An arginine on a helix, flanked by leucines and a serine, offered both a positive charge and a long packing surface at this site on a histidine kinase from Alphaproteobacteria.

The target sequence, possibly a single domain: MTIPAKSVMTTNLVTVSPETTVAEAARRMLIHQVTAVPVVTQDNRPLGLISEGDVMRHFGAQFQSKRAQWLRMLAEGEALAPEFLSEIRLNQQHVRDIMQSAIISADEETSIAELADLMLKHRIKRVLILRDGVLVGIVSRADVVRAVVERLDDLLEPTD

The starting minibinder, 94 residues long: DIYIEANIFTDIDVKAYVEYDGDKGEATAYIELEEGQPANVLIELILKDKDGNILDAAYVYFKVKNDDDDMDEVIEEAVEKARKKAKKLIEKNQ

Predicted starting complex, target first:
Amino acid sequence: MTIPAKSVMTTNLVTVSPETTVAEAARRMLIHQVTAVPVVTQDNRPLGLISEGDVMRHFGAQFQSKRAQWLRMLAEGEALAPEFLSEIRLNQQHVRDIMQSAIISADEETSIAELADLMLKHRIKRVLILRDGVLVGIVSRADVVRAVVERLDDLLEPTD
Amino acid sequence: DIYIEANIFTDIDVKAYVEYDGDKGEATAYIELEEGQPANVLIELILKDKDGNILDAAYVYFKVKNDDDDMDEVIEEAVEKARKKAKKLIEKNQ
């Protein structure tokens, strides 16, 4: 039995355009409590992905005096902190300048096993899910783990 | 010649507003939530010059749920943090 991407993917997506400033993208990541946002065209076709890690790595190199604080945030896996937004607010760089543009995607019917393989092969944490070239979802490693755990729970639950 | 522009953002589509009165050094905020409704809220304080150039910024992030006693306390705490950060922005840049 296979579990398709569409059954586990996140569909309430927060996205940005390539012209969105990095500060605005970081703000959206914080307020929506997401660690990455797809970068899309006006017709919702994917151009790339920008993550908290992308932002922190880019600005960590630029802000030498705050470098230790930023590395600690990255090492601890923390969401973007409000003081981090303060540090980058004045920067006018656009998402297209730092996004991961090598998009790894799959269709809705792709199994979670295949998604896990893609994540391992490409060393990525998330796969964009497309329907006819349009972004319809995103699957993270956590989504894959949750799907496996739920399946185990179903197999282990006693029958009435 | 410098002033604070205060902006408020929520993760859900609700009415919210924030004000910073630079003359009085006072801040207020309002968020319209249904009973039991939670929201993630971000207050943005932007220090600007007379030409509208951004000089500095500060942020207050908080979660709030419409629970009569808890909601008012959470908002008041966030507003006080915002007021203090606005004052610090002004002082740092004078």

All structures, and all gains or losses in binding, were computed rather than measured.

That arginine, target Arg89, initially formed a salt bridge with binder Glu44 and met binder Ala57 and Tyr59. Binder Phe9, Asp11, Asn40, Leu42 and Tyr61 covered a second target patch, running from Arg27 to Gln33.

Under the first design, F9W with L55Y, binding was predicted to improve. Binder Trp9 lay against target Arg27 as phenylalanine had, while position 55 still only grazed target Leu90. The contacts did not explain the gain, and both edits entered the current lead.

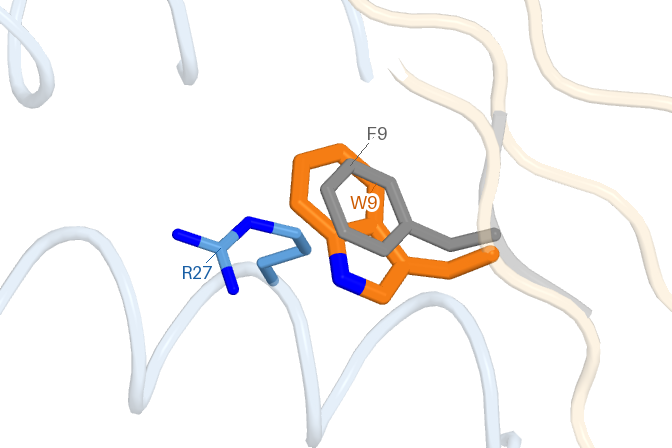
F9W beside target Arg27, with the old side chain gray, the new one orange and target residues blue. The close-ups each come from a single predicted structure, whose polar contacts are dashed; the description keeps to bonds found in a majority of the models.

A57D with Y61F greatly destabilized the modelled complex, leaving no reliable pose. Binder Ala57 had rested against target Arg89, and binder Tyr61 had hydrogen-bonded to target Gln33. Burying a charge or losing the hydroxyl could have been responsible.

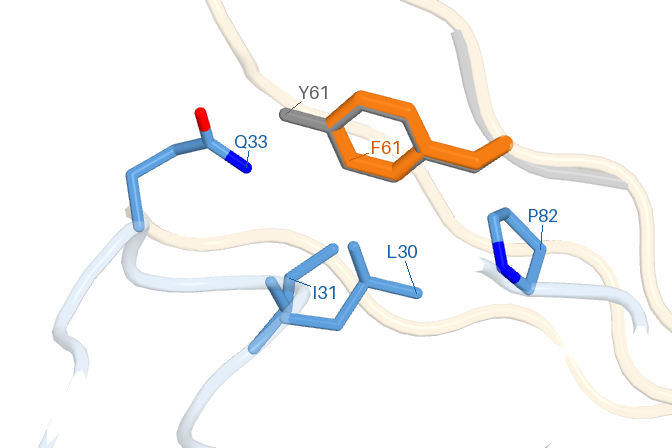
Y61F overlaid on the earlier pose, near target Leu30 and Gln33.

In the model, Y59E with K63S left the binder far worse at binding, with no settled placement. Binder Tyr59 had covered target Pro82, Leu85 and Ser86, a largely nonpolar surface probably unsuited to glutamate. Binder Lys63 had only brushed target Gln33.

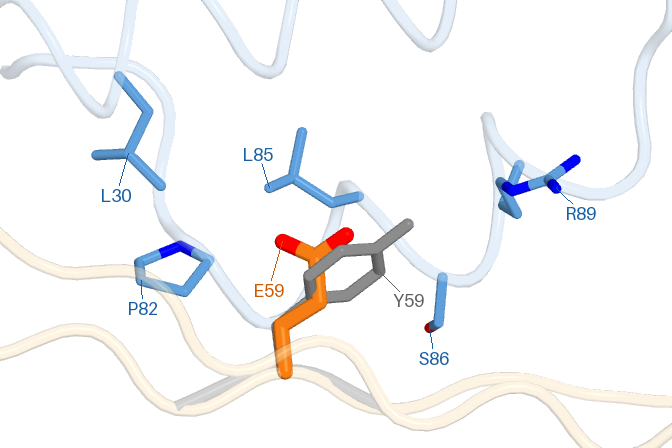
Y59E on the earlier pose, facing target Pro82, Leu85 and Ser86.

Judged against the current lead, W9Y with A58L diminished predicted binding. Binder position 9 still met target Arg27, and position 58 still skimmed target Ser86, so the contacts offered no explanation.

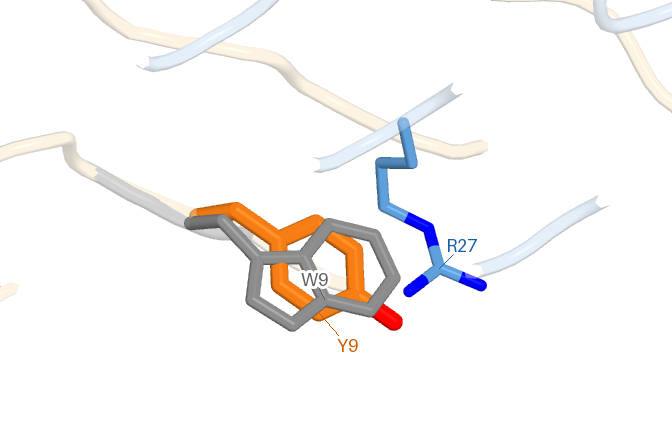
W9Y beside target Arg27.

W9F with Y59H was predicted to bind more tightly, and became the current lead. The restored binder Phe9 stayed against target Arg27. Binder His59 kept tyrosine's contacts with target Pro82, Leu85 and Ser86, adding packing against Arg89 and hydrogen bonds to Ser86, including through backbone. Binder Glu44 also gained packing against that arginine. The smaller ring, with its polar nitrogens, plausibly fitted better, though the edit was not tested alone.

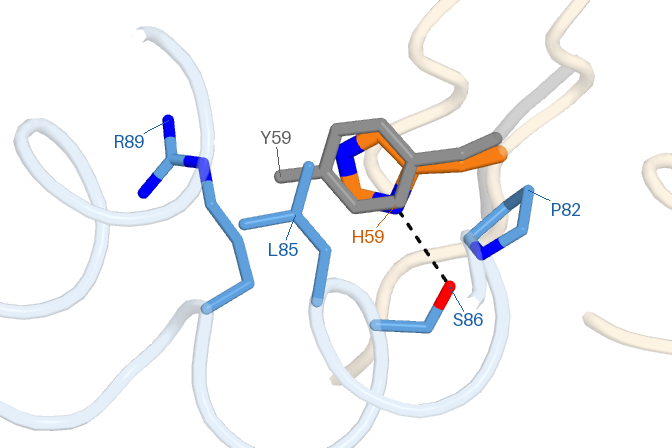
Y59H among target Pro82, Leu85, Ser86 and Arg89.

Under I46K with H59Y, the computed interaction was strongly disfavoured and the pose uncertain. Binder Ile46 had packed against target Arg89, which lysine might repel, and the histidine that bonded to target Ser86 was gone.

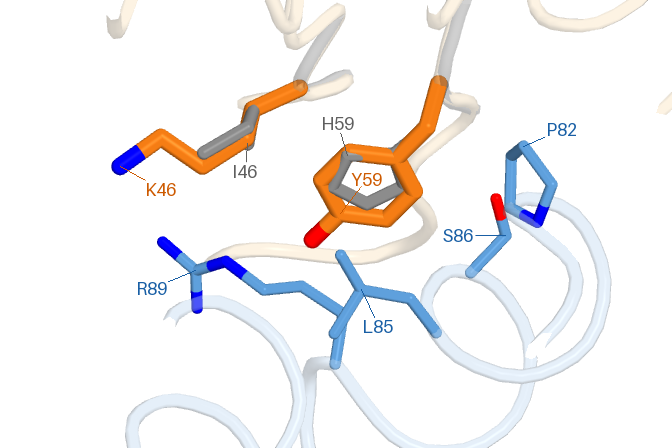
H59Y and I46K on the earlier pose, near target Ser86 and Arg89.

F9Q with A57I severely destabilized the predicted complex, and no dependable pose emerged. Glutamine removed the binder's ring from target Arg27, while branched isoleucine may have crowded target Arg89 where alanine had fitted.

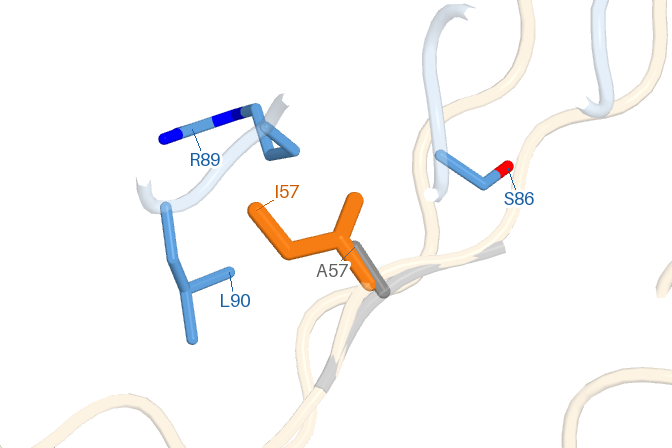
A57I on the earlier pose, beside target Ser86, Arg89 and Leu90.

F9L with I54F appeared to leave the modelled binder much worse at binding, without a clear placement. Binder Phe9 had met target Arg27, and binder Ile54 target Leu90. Both replacements were hydrophobic, suggesting that shape mattered at one position or both.

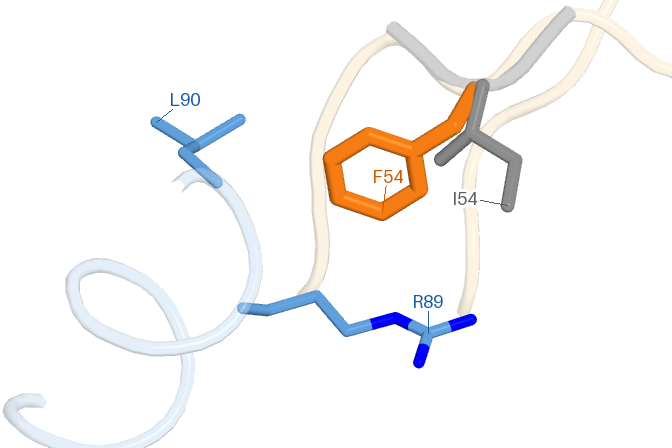
I54F near target Arg89 and Leu90.

Against the current lead, T10R with A58N sharply reduced predicted binding. The edited positions still made only glancing contact with target Ile31 and Ser86, respectively. Elsewhere, binder Asn40 lost its hydrogen bond to the backbone of target Ile31, binder His59 its packing against target Arg89, and binder Lys85 its salt bridge to target Glu83. These scattered losses suggested a shift across the interface.

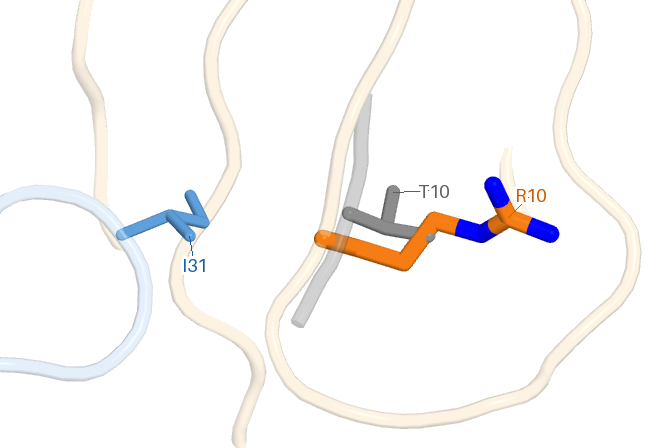
T10R beside target Ile31.

A57D with Y61H was expected to bind far more loosely, and gave no trustworthy pose. Aspartate again replaced the alanine beside target Arg89, where opposite charge did not guarantee a fit. Histidine may also have fallen short of target Leu30, Pro82 and Gln33, all reached by binder Tyr61.

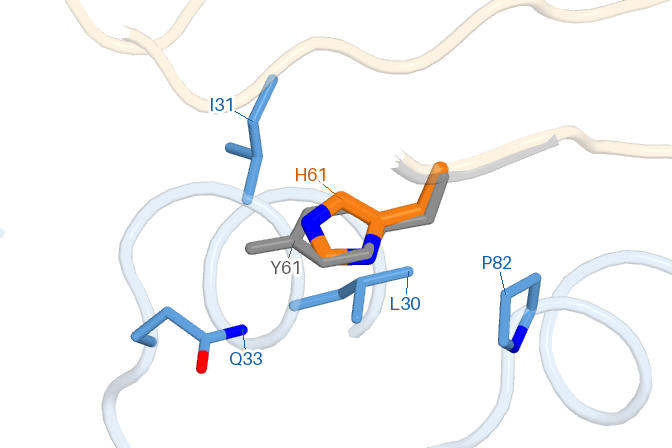
Y61H on the earlier pose, among target Leu30, Gln33 and Pro82.

With D11N and H59Y, the modelled interaction was disfavoured. Binder Asn11 preserved contact with target Ile31 and His32, but binder Tyr59 lacked histidine's bonds to target Ser86 and packing against Arg89. Binder Leu42 gained contact with target Leu85, apparently too little to compensate, as the binder's Glu44 packing and Lys85 salt bridge also disappeared.

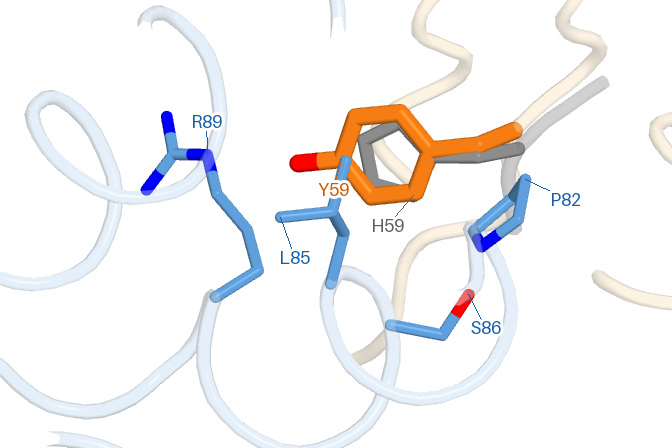
H59Y among target Pro82, Leu85, Ser86 and Arg89.

Y55H with A57N greatly destabilized the computed complex, leaving its arrangement unresolved. Binder Tyr55 had scarcely reached target Leu90, so the larger, polar replacement for binder Ala57 against target Arg89 seemed the likelier cause.

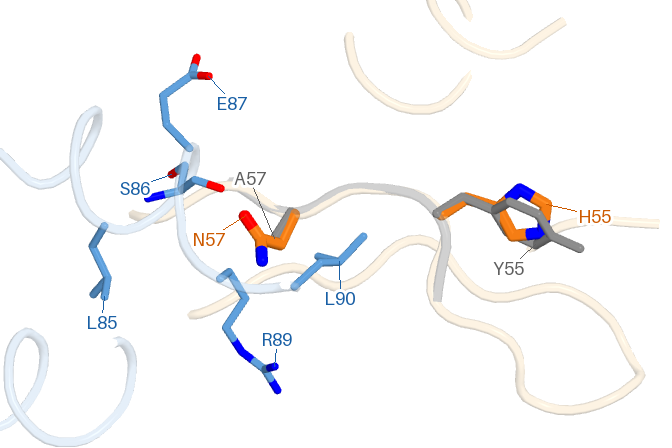
A57N and Y55H on the earlier pose, near target Ser86, Arg89 and Leu90.

In the model, E19K with H59Y made binding far worse. Binder position 19 had no consistent target contact before or after. Tyrosine again forfeited the bonds to target Ser86, and binder positions 44 and 59 stopped packing against target Arg89. The contacts did not explain why this loss exceeded that of D11N with H59Y; the charge reversal may have contributed.

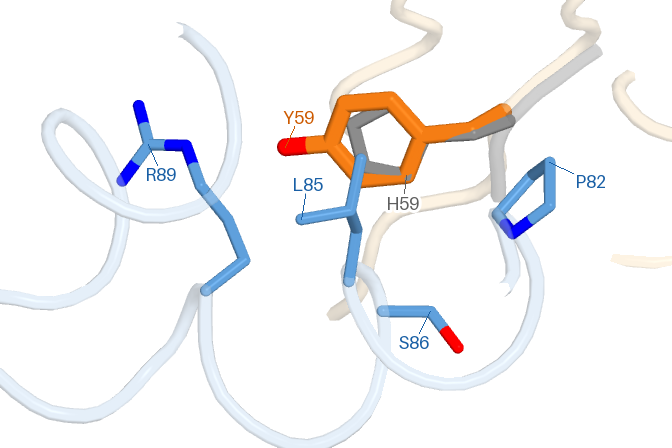
H59Y facing target Pro82, Leu85, Ser86 and Arg89.

Compared with the current lead, I54V with Y61V greatly diminished predicted binding, and no firm pose remained. Both edits shortened binder side chains, probably loosening contact with target Leu90, Leu30 and Pro82. Valine also lacked a hydroxyl for target Gln33.

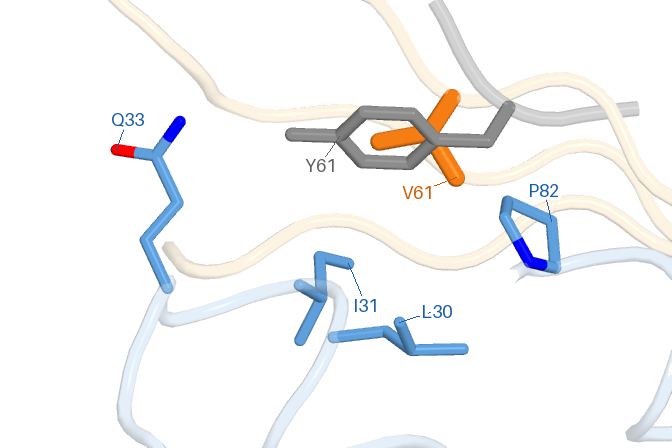
Y61V near target Leu30, Gln33 and Pro82.

F9Q with D56N was computed to be a much looser binder, of uncertain placement. Binder Asp56 had only grazed target Leu90, so suspicion fell more on losing Phe9, whose flat ring plausibly suited target Arg27.

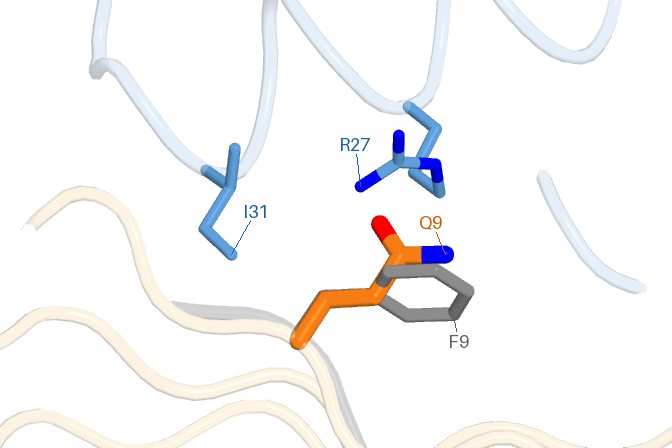
F9Q on the earlier pose, beside target Arg27 and Ile31.

Under D11T with N40Y, predicted binding was strongly disfavoured, with no reliable pose. Binder Asp11 had lain against target Ile31 and His32, while binder Asn40 had bonded to that isoleucine's backbone. A bulky tyrosine probably could not reproduce the small amide's geometry.

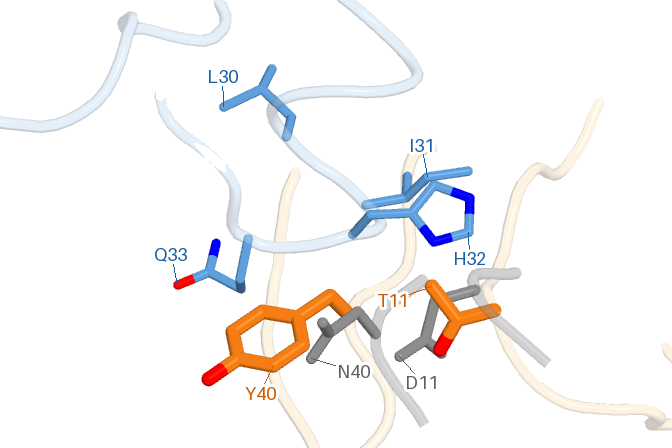
N40Y and D11T near target Ile31 and His32.

N40L with D56A severely destabilized the modelled complex and left the pose unsettled. Leucine was close to asparagine in size, but its side chain could not hydrogen-bond to target Ile31. This pointed to the amide's importance, although removing binder Asp56 at the interface edge could also have mattered.

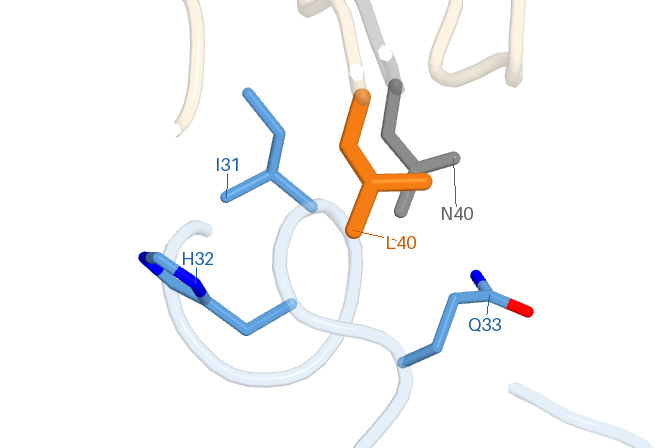
N40L on the earlier pose, beside target Ile31, His32 and Gln33.

A57L with H59Y appeared to leave the binder far worse in the model. Binder Leu57 reached target Ser86 and Leu90 as well as Arg89, but binder Tyr59 retained only target Leu85. The binder's Glu44 packing and Lys85 salt bridge were lost too, as though the added bulk had wedged the surfaces apart.

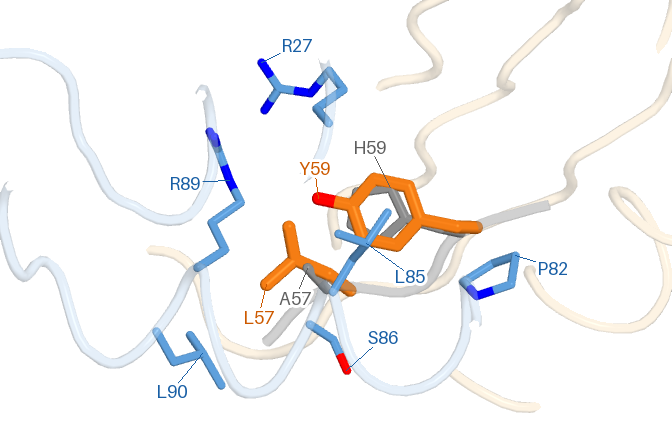
H59Y and A57L among target Leu85, Ser86, Arg89 and Leu90.

The best design overall came from W9F with Y59H. It differed from the start only by L55Y and Y59H, and was predicted to bind far better, with a confidently modelled interface.

Its sequence: DIYIEANIFTDIDVKAYVEYDGDKGEATAYIELEEGQPANVLIELILKDKDGNIYDAAHVYFKVKNDDDDMDEVIEEAVEKARKKAKKLIEKNQ

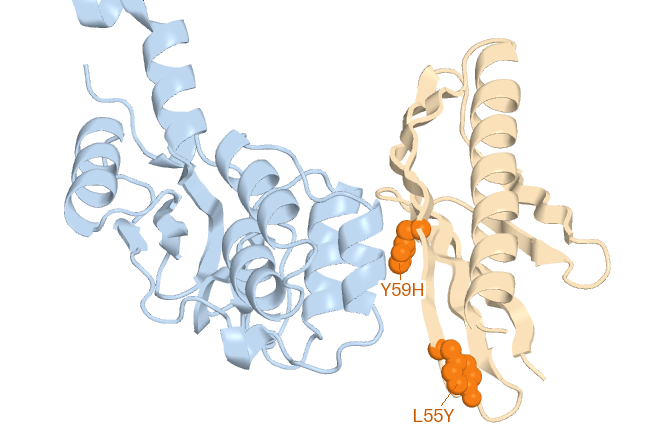
The final complex, with the target pale blue, the binder pale orange and side chains changed from the start as orange spheres.

The predictions favoured histidine at binder position 59, packing along the target helix and hydrogen-bonding to Ser86. Around target Arg89 they favoured an acidic Glu44, a nonpolar Ile46 and a small Ala57, with binder Ile54 against target Leu90 and binder Lys85 paired with target Glu83. On the other patch, they favoured phenylalanine or tryptophan at binder position 9 for target Arg27, the Asn40 amide for the backbone of target Ile31, and Tyr61 for target Leu30, Pro82 and Gln33. Because edits came in pairs, each preference remained an inference. Within that limit, the predictions argued against bulk or charge at binder position 57, a positive charge at 46, a nonaromatic residue at 9, and replacing Asn40, Ile54, His59 or Tyr61.